# Fitting an antibody to an Rrf2 family regulator

A glutamate sits in the short loop between a helix and a strand of our target, an Rrf2 family transcriptional regulator from Lachnospiraceae. The binder is an antibody Fv that meets this loop and a nearby helix. All structures and binding outcomes here are computed, not measured.

Target sequence: MIDSQKSAIGHEKSAIYIMKSTIAQQKYNEPSKANILKVYDVIEKNQIFGTRKIAEILDCSPSTARAVMTKLRDMEVVKAVNGKGKGKYVFID

Starting antibody: VH: EVKLVESGGGLVQPGGSLSLSCAASGFTFSEYSMTWVRQPPGKALEWLALIKREESGGTTEYSASVKGRFTISRDNSQSILYLQMNALRAEDSATYYCTRVNMSVKILDYWGQGTTLTVSS VL: DIQMTQSPASLSVSVGETVTITCRATKNIYILLAWYQQKQGRSPQLLVYAANILADGVPSRFSGSGSGTQFSLRINSLQSEDFGNYYCQHSFNNIWTFGGGTKLEIK

Predicted complex (target, then binder):
């Protein structure tokens, strides 16, 4: 496997496995778990994102994207980005 | 540097009440869920209560051993975590630790030095 | 509720030996298990998280392994500063559970 750039790789392999384990323990339905994992897999390390980006990744409604963001916040895997306005987040390392 | 400092321990009679405090510094307190964990002398660690960060709903959870008697709360403006303990029993005698949660990996990454409660007649 | 059974309850060993401490969960906890060290008179400190990832500053003589329901902490070439108590821990449904502990003593 050729991993040449940090932005092209996304999250580390070990971090993805931890996230899968954390998602597996949640009471969410399977489509919600799959959506969360896809967002985590696509969003790059240190990428600032909001619900619009989630909707783009998932090809879903704004309400579905907001529900996914709420779940990410409840799992405490994201933090708000200072000075970027309301609704912008980055994954916690 | 992250610091957690517990206070408020002491000697209390059975049935009494006591409030513990934990002063937090070196991190943005409001961004973290927090817990209390206790340890009776010579015994194992026992988790007591969780309070989630405000962004995650600020909800609380309790162990069965203290539910209904203990209340966890926080003051984000002062960076203080609290534990209100009522209806104290001899088995509540322990060192009480304030801990910071990293919920993404399900760990307690920083611990205070503890404050000691003795419940005795 | 998930229970953790930690063994042995105590060990008496010499500096330089290798020890293994085990932790068993009553249900699948995937890799979401942590190990803590508590030296005499001190508060606990994180050693290992996610079953096998060493916390910052932890010597490489410590290693964790396992998944599912069975987990181990191994200490190679034990040093004098390694004596104390060891606890495993998991969290499920916002409930946090520790193992019963293992007291590691100088022989």
């Amino acid at each position: 496997m050729i991993d040449s750039q940090k932005s092209a790789i996304g999250h580390e392999k070990s971090a993805i496995y931890i996230m899968k384990s954390t998602i597996a323990q949640q009471k969410y339905n399977e489509p919600s778990k799959a959506n969360i994992l896809k967002v985590y897999d696509v969003i790059e390390k240190n990428q600032i994102f909001g619900t619009r980006k989630i909707a783009e990744i998932l090809d879903c409604s704004p309400s579905t994207a907001r529900a996914v963001m709420t779940k990410l916040r409840d799992m405490e895997v994201v933090k708000a980005v200072n000075g970027k306005g309301k609704g912008k987040y980055v994954f916690i390392d | 540097e992250v610091k957690l400092v517990e206070s408020g321990g002491g000697l209390v009679q059975p049935g009494g009440s006591l409030s513990l405090s934990c002063a937090a510094s070196g991190f943005t307190f409001s961004e973290y869920s927090m817990t209390w964990v206790r340890q009776p002398p010579g015994k194992a660690l026992e988790w007591l209560a969780l309070i989630k960060r405000e962004e995650s709903g600020g909800t609380t959870e309790y162990s069965a051993s203290v539910k209904g008697r203990f209340t966890i709360s926080r003051d984000n403006s002062q960076s203080i975590l609290y534990l209100q303990m009522n209806a104290l029993r001899a088995e509540d005698s322990a060192t009480y630790y304030c801990t910071r949660v990293n919920m993404s990996v399900k760990i307690l990454d920083y611990w205070g030095q503890g404050t000691t409660l003795t419940v005795s007649s | 509720d998930i229970q953790m059974t930690q063994s042995p309850a105590s060990l008496s060993v010499s500096v330089g030996e290798t020890v293994t401490i085990t932790c068993r969960a009553t249900k699948n906890i995937y890799i979401l298990l942590a190990w803590y060290q508590q030296k005499q008179g001190r508060s606990p400190q994180l050693l290992v998280y996610a079953a096998n990832i060493l916390a910052d500053g932890v010597p490489s003589r410590f290693s964790g392994s396992g998944s599912g329901t069975q987990f181990s902490l191994r200490i190679n070439s034990l040093q004098s500063e390694d004596f104390g108590n060891y606890y495993c821990q998991h969290s499920f449904n916002n409930i946090w559970t520790f193992g019963g502990g293992t007291k590691l003593e100088i022989k």

Numbering runs sequentially along each chain. Antibody residues are marked heavy-chain or light-chain, and unmarked residues belong to the target.

At the start, the heavy chain surrounds that glutamate, Glu76, and reaches Arg73, Val78 and Tyr89. The light chain lies along the helix bearing Tyr17, Ile18, Ser21 and Gln25. Each variant is built on the reference, the best design so far, and compared with it.

## Around the Glu76 loop

Is heavy-chain M103P together with light-chain I31V harmful or helpful to the complex? Harmful, the prediction says. The proline, in CDR-H3, keeps methionine's contact with Glu76 and adds Ile92. The smaller valine, in CDR-L1, still meets Tyr17 but no longer reaches Ile18. Heavy-chain Ser104 also loses its backbone hydrogen bond to Thr22. Either replacement could be responsible, and neither is kept.

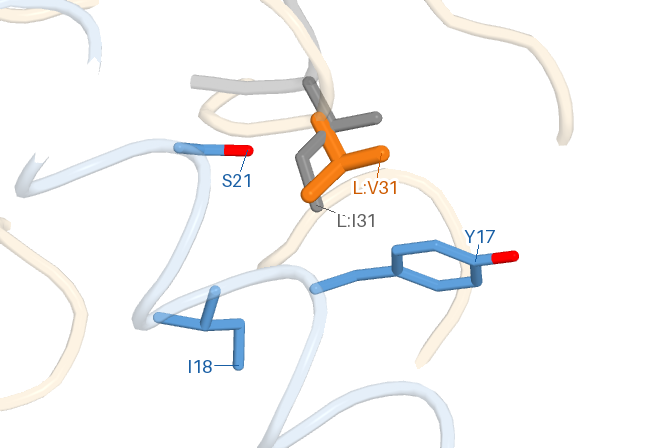
Light-chain I31V beside Tyr17, Ile18 and Ser21, with the old side chain gray, the new one orange and the target's residues blue. Each close-up shows one of several predicted models, with close polar atoms joined by dashes; a bond that most other predictions lack is treated as absent in the text.

What does heavy-chain R53V do to binding? It severely impairs predicted binding. This CDR-H2 arginine lies against Glu76 and hydrogen-bonds to the backbone of Arg73 and Val78. Valine has neither the reach nor the donor groups to do that, which probably explains the loss, although the variant's placement is too uncertain to read its contacts.

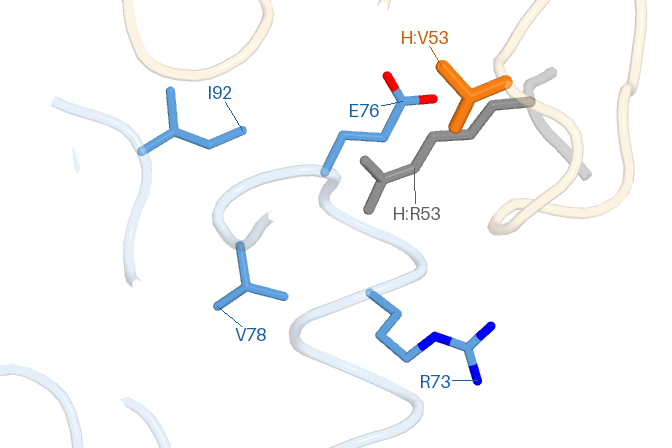
Heavy-chain R53V with Arg73, Glu76, Val78 and Ile92.

Does heavy-chain S56K make the antibody less effective at binding? Yes, it is predicted to be less effective. The serine hydrogen-bonds to Glu76 and the Arg73 backbone. Lysine might seem a natural partner for a glutamate, but it finds no lasting contact, and the antibody shifts on the target. A short hydroxyl side chain apparently fits here better than a long, charged one.

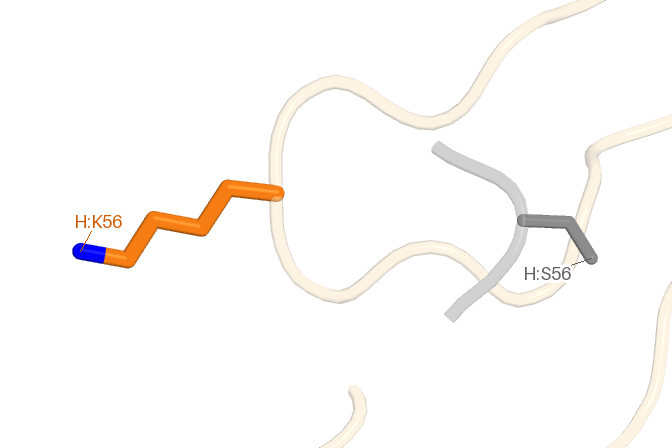
Heavy-chain S56K, with the old binder laid onto the new pose.

Is binding stronger or weaker with heavy-chain E55D? Stronger, in the model. Aspartate preserves the glutamate's salt bridge with Arg73 and hydrogen bond to Tyr89, and the residue's backbone now bonds to Arg73 too. With one carbon fewer, it may draw CDR-H2 closer while offering the same charge. This variant becomes the reference.

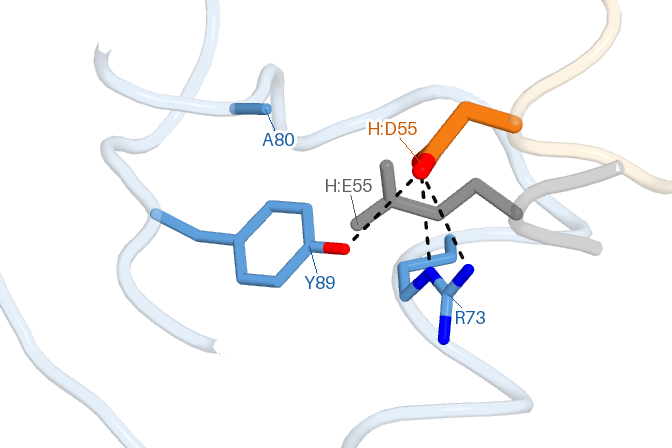
Heavy-chain E55D with Arg73, Ala80 and Tyr89.

Following heavy-chain M103P alone, how does the antibody compare with the reference? It is predicted to bind worse. Proline again touches Glu76 and Ile92, but heavy-chain Asp55 trades its bonds with Arg73 and Tyr89 for contact with Ala80, and heavy-chain Arg53 lets go of the Arg73 backbone. Proline restricts the backbone, so a reshaped CDR-H3 may be unsettling the neighboring loop.

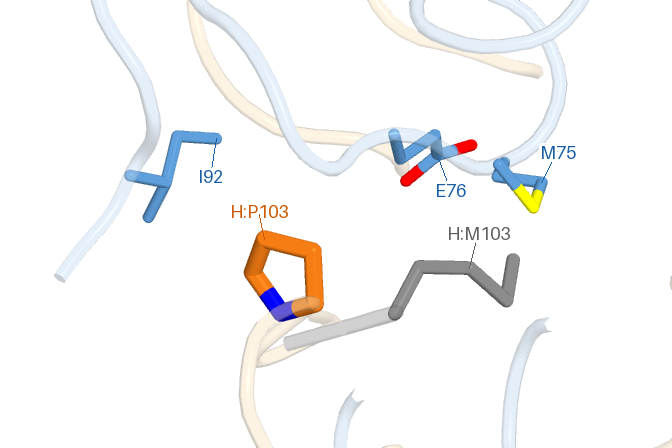
Heavy-chain M103P with Met75, Glu76 and Ile92.

## The Gln25 end of the helix

Does light-chain N93Y make the antibody bind better? No, predicted binding stays about the same. The CDR-L3 asparagine only grazes Lys27, whereas tyrosine spreads across Gln25, Gln26 and Lys27. Meanwhile, heavy-chain Lys106 loses its hydrogen bond to Gln25, so gain and loss may cancel. Asparagine stays.

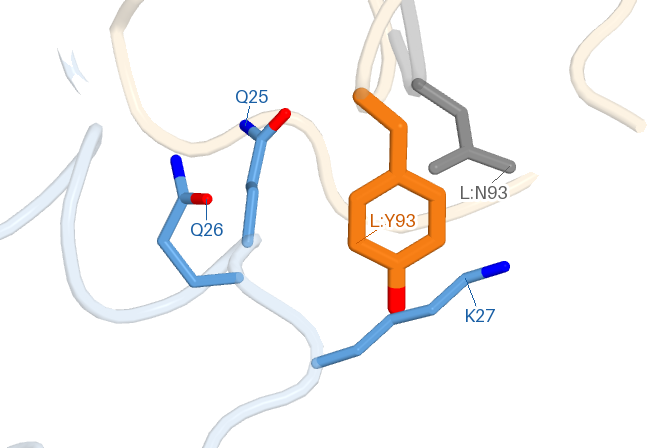
Light-chain N93Y with Gln25, Gln26 and Lys27.

Is light-chain F92H harmful or helpful? Neither, as the modelled effect is roughly neutral. Phenylalanine rests against Gln25, while histidine hydrogen-bonds to it, as does light-chain His90 in this variant. The glutamine seems about equally suited to an aromatic face or a polar partner. The reference is unchanged.

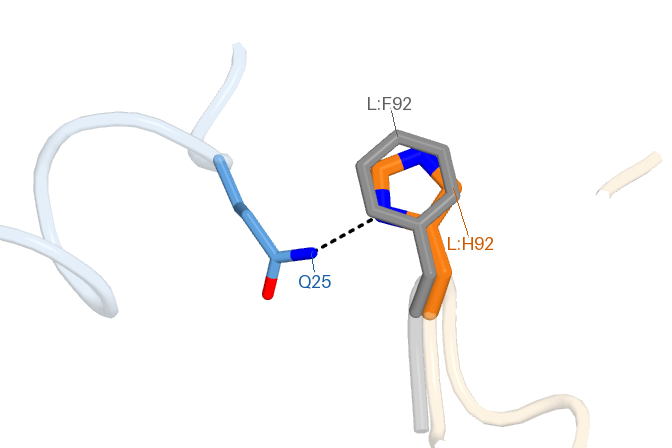
Light-chain F92H beside Gln25.

What do heavy-chain M103F and K106R together do to binding? They enhance it in the prediction. Phenylalanine takes methionine's place against Glu76, and arginine lies along Gln25, to which lysine had hydrogen-bonded. Heavy-chain Lys52 gains a salt bridge with Glu76, though heavy-chain Val105 slips off Ile18. The broad, flat ends of the new side chains may cover the surface better, but the credit cannot be divided. Both are carried forward.

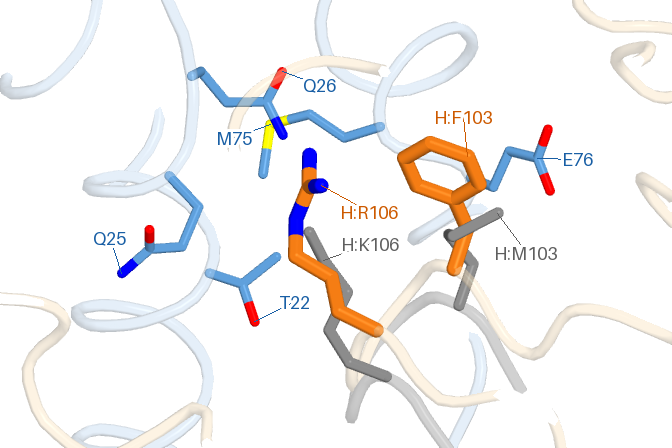
Heavy-chain K106R and M103F with Thr22, Gln25, Gln26, Met75 and Glu76.

## Across the loop and the helix

Do heavy-chain S33N and R106I make the antibody less effective? Yes, far less effective, by prediction. In CDR-H1, asparagine keeps serine's hydrogen bond to Glu76, but the isoleucine makes no consistent contact where arginine met Gln25. The antibody shifts, and heavy-chain Arg53 loses the Arg73 backbone. Lost reach toward Gln25 and crowding beside Glu76 are both plausible causes.

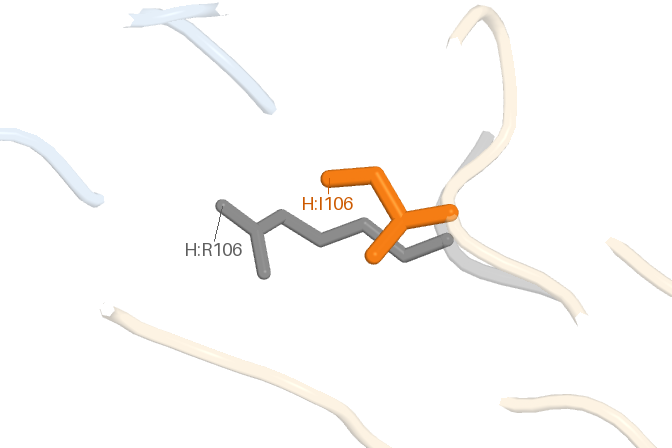
Heavy-chain R106I, with the old binder laid onto the new pose.

Is binding stronger or weaker with heavy-chain F103P plus light-chain Y30E? It is predicted to be much weaker. Proline still meets Glu76, while the CDR-L1 glutamate keeps tyrosine's contact with Ser21 but drops Ala24. CDR-H2 loses bonds to Glu76, Tyr89 and the Arg73 backbone. That resembles the earlier effect of proline alone, making it a likely contributor, though the glutamate's share is unknown.

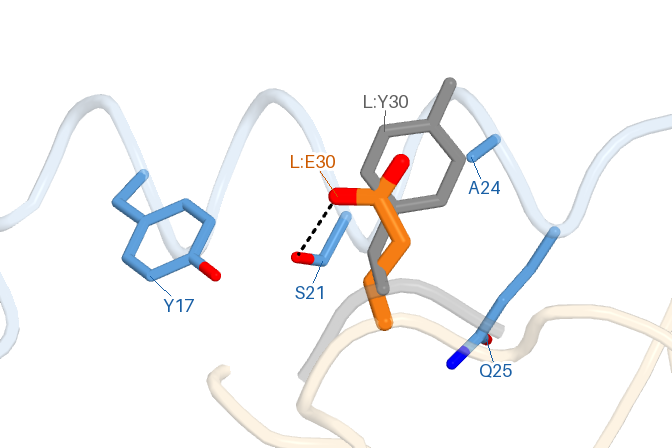
Light-chain Y30E with Tyr17, Ser21, Ala24 and Gln25.

Following heavy-chain S33Y and S104R, how does the antibody compare with the reference? Its computed binding is far worse. Tyrosine still hydrogen-bonds to Glu76. The arginine gives up serine's contacts with Thr22 and Val77 and lands against Ala15, Ile92 and Asp93, close to the like charge of Lys45. The whole pose moves, perhaps because of that repulsion or because large side chains now occupy small spaces.

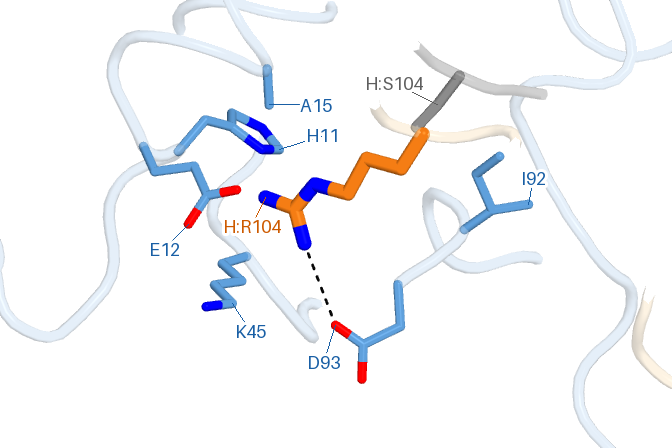
Heavy-chain S104R near Ala15, Lys45, Ile92 and Asp93, with the old binder laid onto the new pose.

Do heavy-chain R53H and light-chain S91R improve binding? No, predicted binding falls sharply. Histidine scarcely reaches Glu76 and makes none of the old arginine's backbone bonds. The new light-chain arginine, replacing a serine that brushed Gln25, forms a salt bridge with Glu76, but the antibody shifts and heavy-chain Asp55 releases Arg73 and Tyr89. Supplying positive charge from elsewhere does not appear to replace the backbone bonds, although the light-chain replacement may carry its own cost.

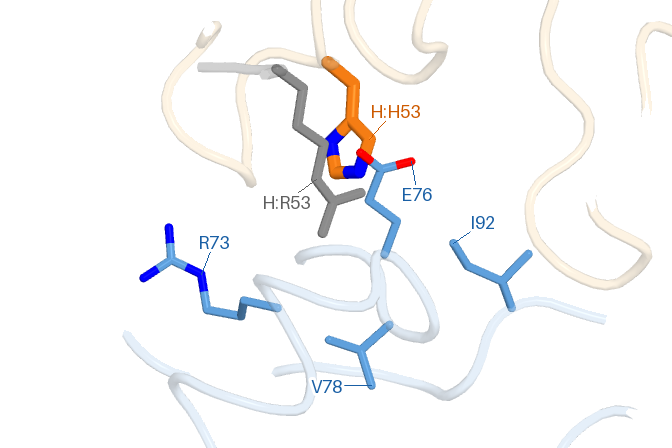
Heavy-chain R53H with Arg73, Glu76, Val78 and Ile92.

## CDR-L1 against Ser21

Is light-chain Y30D harmful or helpful? Helpful, according to the model. Tyrosine leans on Ser21 and Ala24, whereas aspartate hydrogen-bonds to Ser21, a bond that the longer glutamate did not make in its paired variant. Across the interface, heavy-chain Glu31 gains contact with Lys79 and Ala80, while heavy-chain Lys52 releases Asp74 and Glu76. The benefit may come from both the new bond and this rearrangement. This variant becomes the reference.

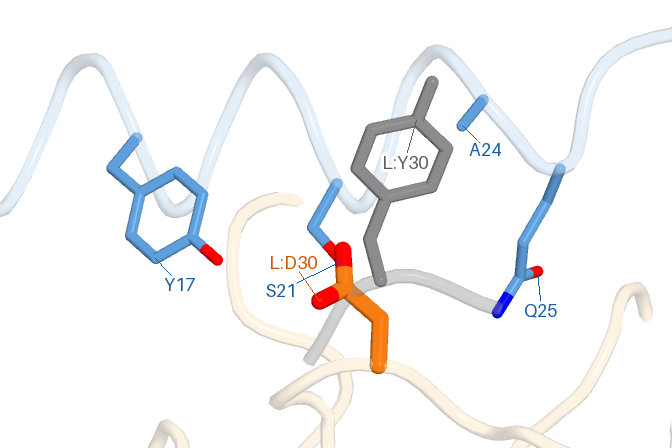
Light-chain Y30D with Tyr17, Ser21, Ala24 and Gln25.

## The heavy chain between Glu76 and Ile92

What does heavy-chain V101A do to binding? It impairs predicted binding. Both valine and alanine make only glancing contact with Glu76, so direct contacts do not explain the result. The salt bridge that heavy-chain Arg53 now makes with Glu76 gives way to one from heavy-chain Lys52, and light-chain Asn93 loses its backbone bond to Gln25. Valine may support the surrounding loops from within.

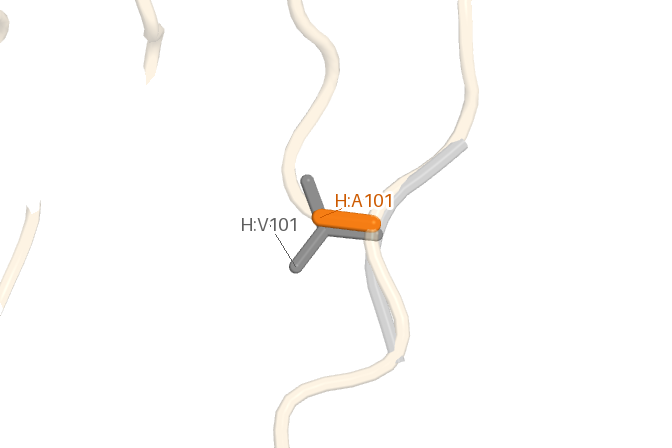
Heavy-chain V101A in close-up.

Does heavy-chain R53V make the current reference less effective? Yes, much less effective in the prediction. Valine hardly reaches Glu76, and arginine's salt bridge and its bonds to the Arg73 and Val78 backbone disappear. Heavy-chain Lys52 steps in to pair with Glu76 without rescuing the variant, again suggesting that charge is only part of the arginine's job.

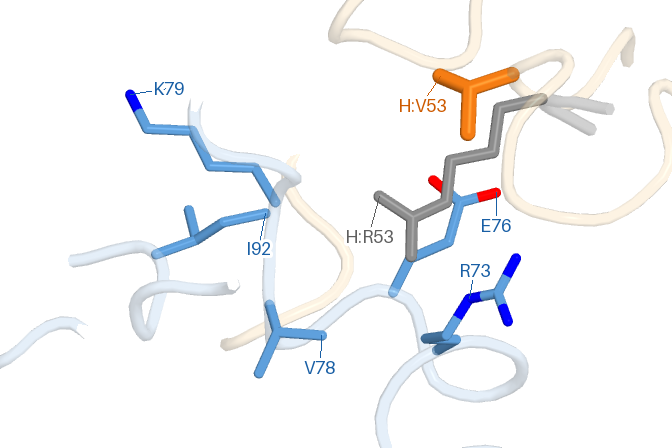
Heavy-chain R53V with Arg73, Glu76, Val78, Lys79 and Ile92.

Is binding stronger or weaker with heavy-chain S104A and I107Y? Far weaker, as modelled. In this reference, the serine bonds to Thr22 through its own backbone and also to the backbone of Ile92, while alanine merely skims Thr22. Neither isoleucine nor tyrosine holds a contact with the target, yet the pose shifts and heavy-chain Glu31 leaves Lys79 and Ala80. The bulky tyrosine may be distorting CDR-H3 indirectly.

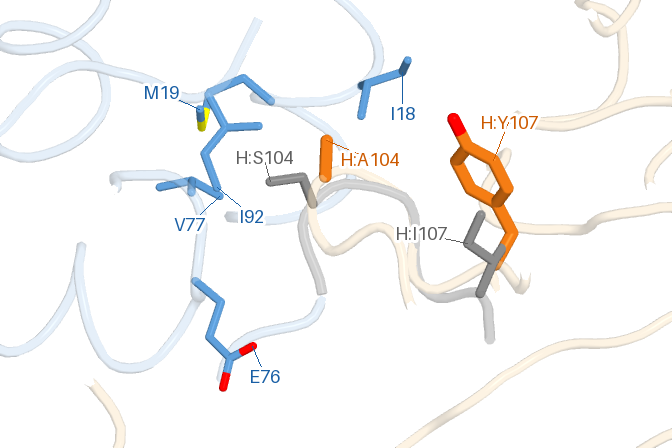
Heavy-chain S104A and I107Y with Ile18, Met19, Glu76, Val77 and Ile92.

Following heavy-chain V101A and S104A, how does the antibody compare with the reference? It is expected to bind worse. Heavy-chain Ala101 remains marginal to Glu76, and heavy-chain Ala104 touches Ile92 without serine's hydrogen bonds. The Glu76 salt bridge again passes from heavy-chain Arg53 to Lys52. Since V101A alone already sets the prediction back, the cost of S104A is unclear. The milder loss here does suggest that I107Y contributes to the previous result.

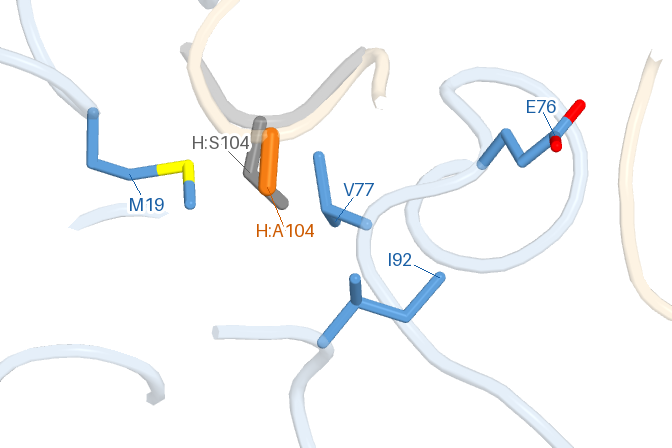
Heavy-chain S104A with Met19, Glu76, Val77 and Ile92.

## What the target wants

The best design carries heavy-chain E55D, M103F and K106R with light-chain Y30D. It is predicted to bind far better than the starting antibody, with a confidently modelled interface.

Final antibody: VH: EVKLVESGGGLVQPGGSLSLSCAASGFTFSEYSMTWVRQPPGKALEWLALIKREDSGGTTEYSASVKGRFTISRDNSQSILYLQMNALRAEDSATYYCTRVNFSVRILDYWGQGTTLTVSS VL: DIQMTQSPASLSVSVGETVTITCRATKNIDILLAWYQQKQGRSPQLLVYAANILADGVPSRFSGSGSGTQFSLRINSLQSEDFGNYYCQHSFNNIWTFGGGTKLEIK

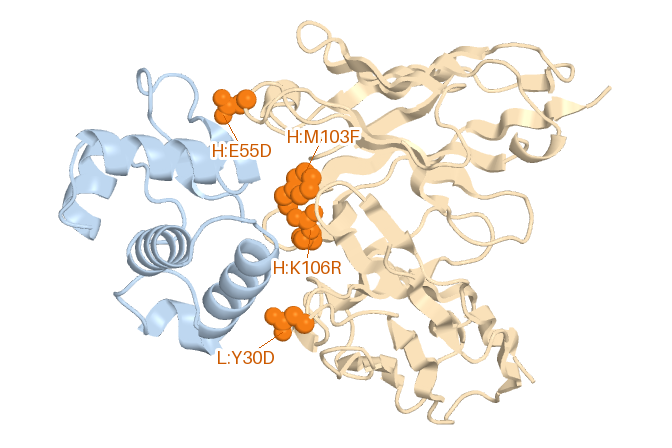
The whole final complex, with the target pale blue, the binder pale orange and side chains that differ from the start as orange spheres.

Above all, the predictions favor heavy-chain Arg53, which pairs with Glu76 while bonding to the backbone on either side of it. Around it, they favor short polar side chains: heavy-chain Asp55 for a salt bridge with Arg73, and serines at heavy-chain 33 and 56 for Glu76 and the Arg73 backbone.

In CDR-H3, they favor Phe103 against Glu76 together with Arg106 at Gln25, supported by Val101. Heavy-chain Ser104 links Thr22 and Ile92, though it is never replaced alone. Along the helix, they favor a short hydrogen-bond acceptor, light-chain Asp30, at Ser21, with light-chain Ile31 retained against Tyr17 and Ile18. Light-chain 92 and 93 tolerate the alternatives tried, with no predicted gain.

The predictions argue against shortening heavy-chain 53 or 101, placing lysine at heavy-chain 56, or putting proline at heavy-chain 103. On the weaker evidence of paired replacements, they also discourage added bulk at heavy-chain 33, 104 and 107, and a short hydrophobic side chain at heavy-chain 106.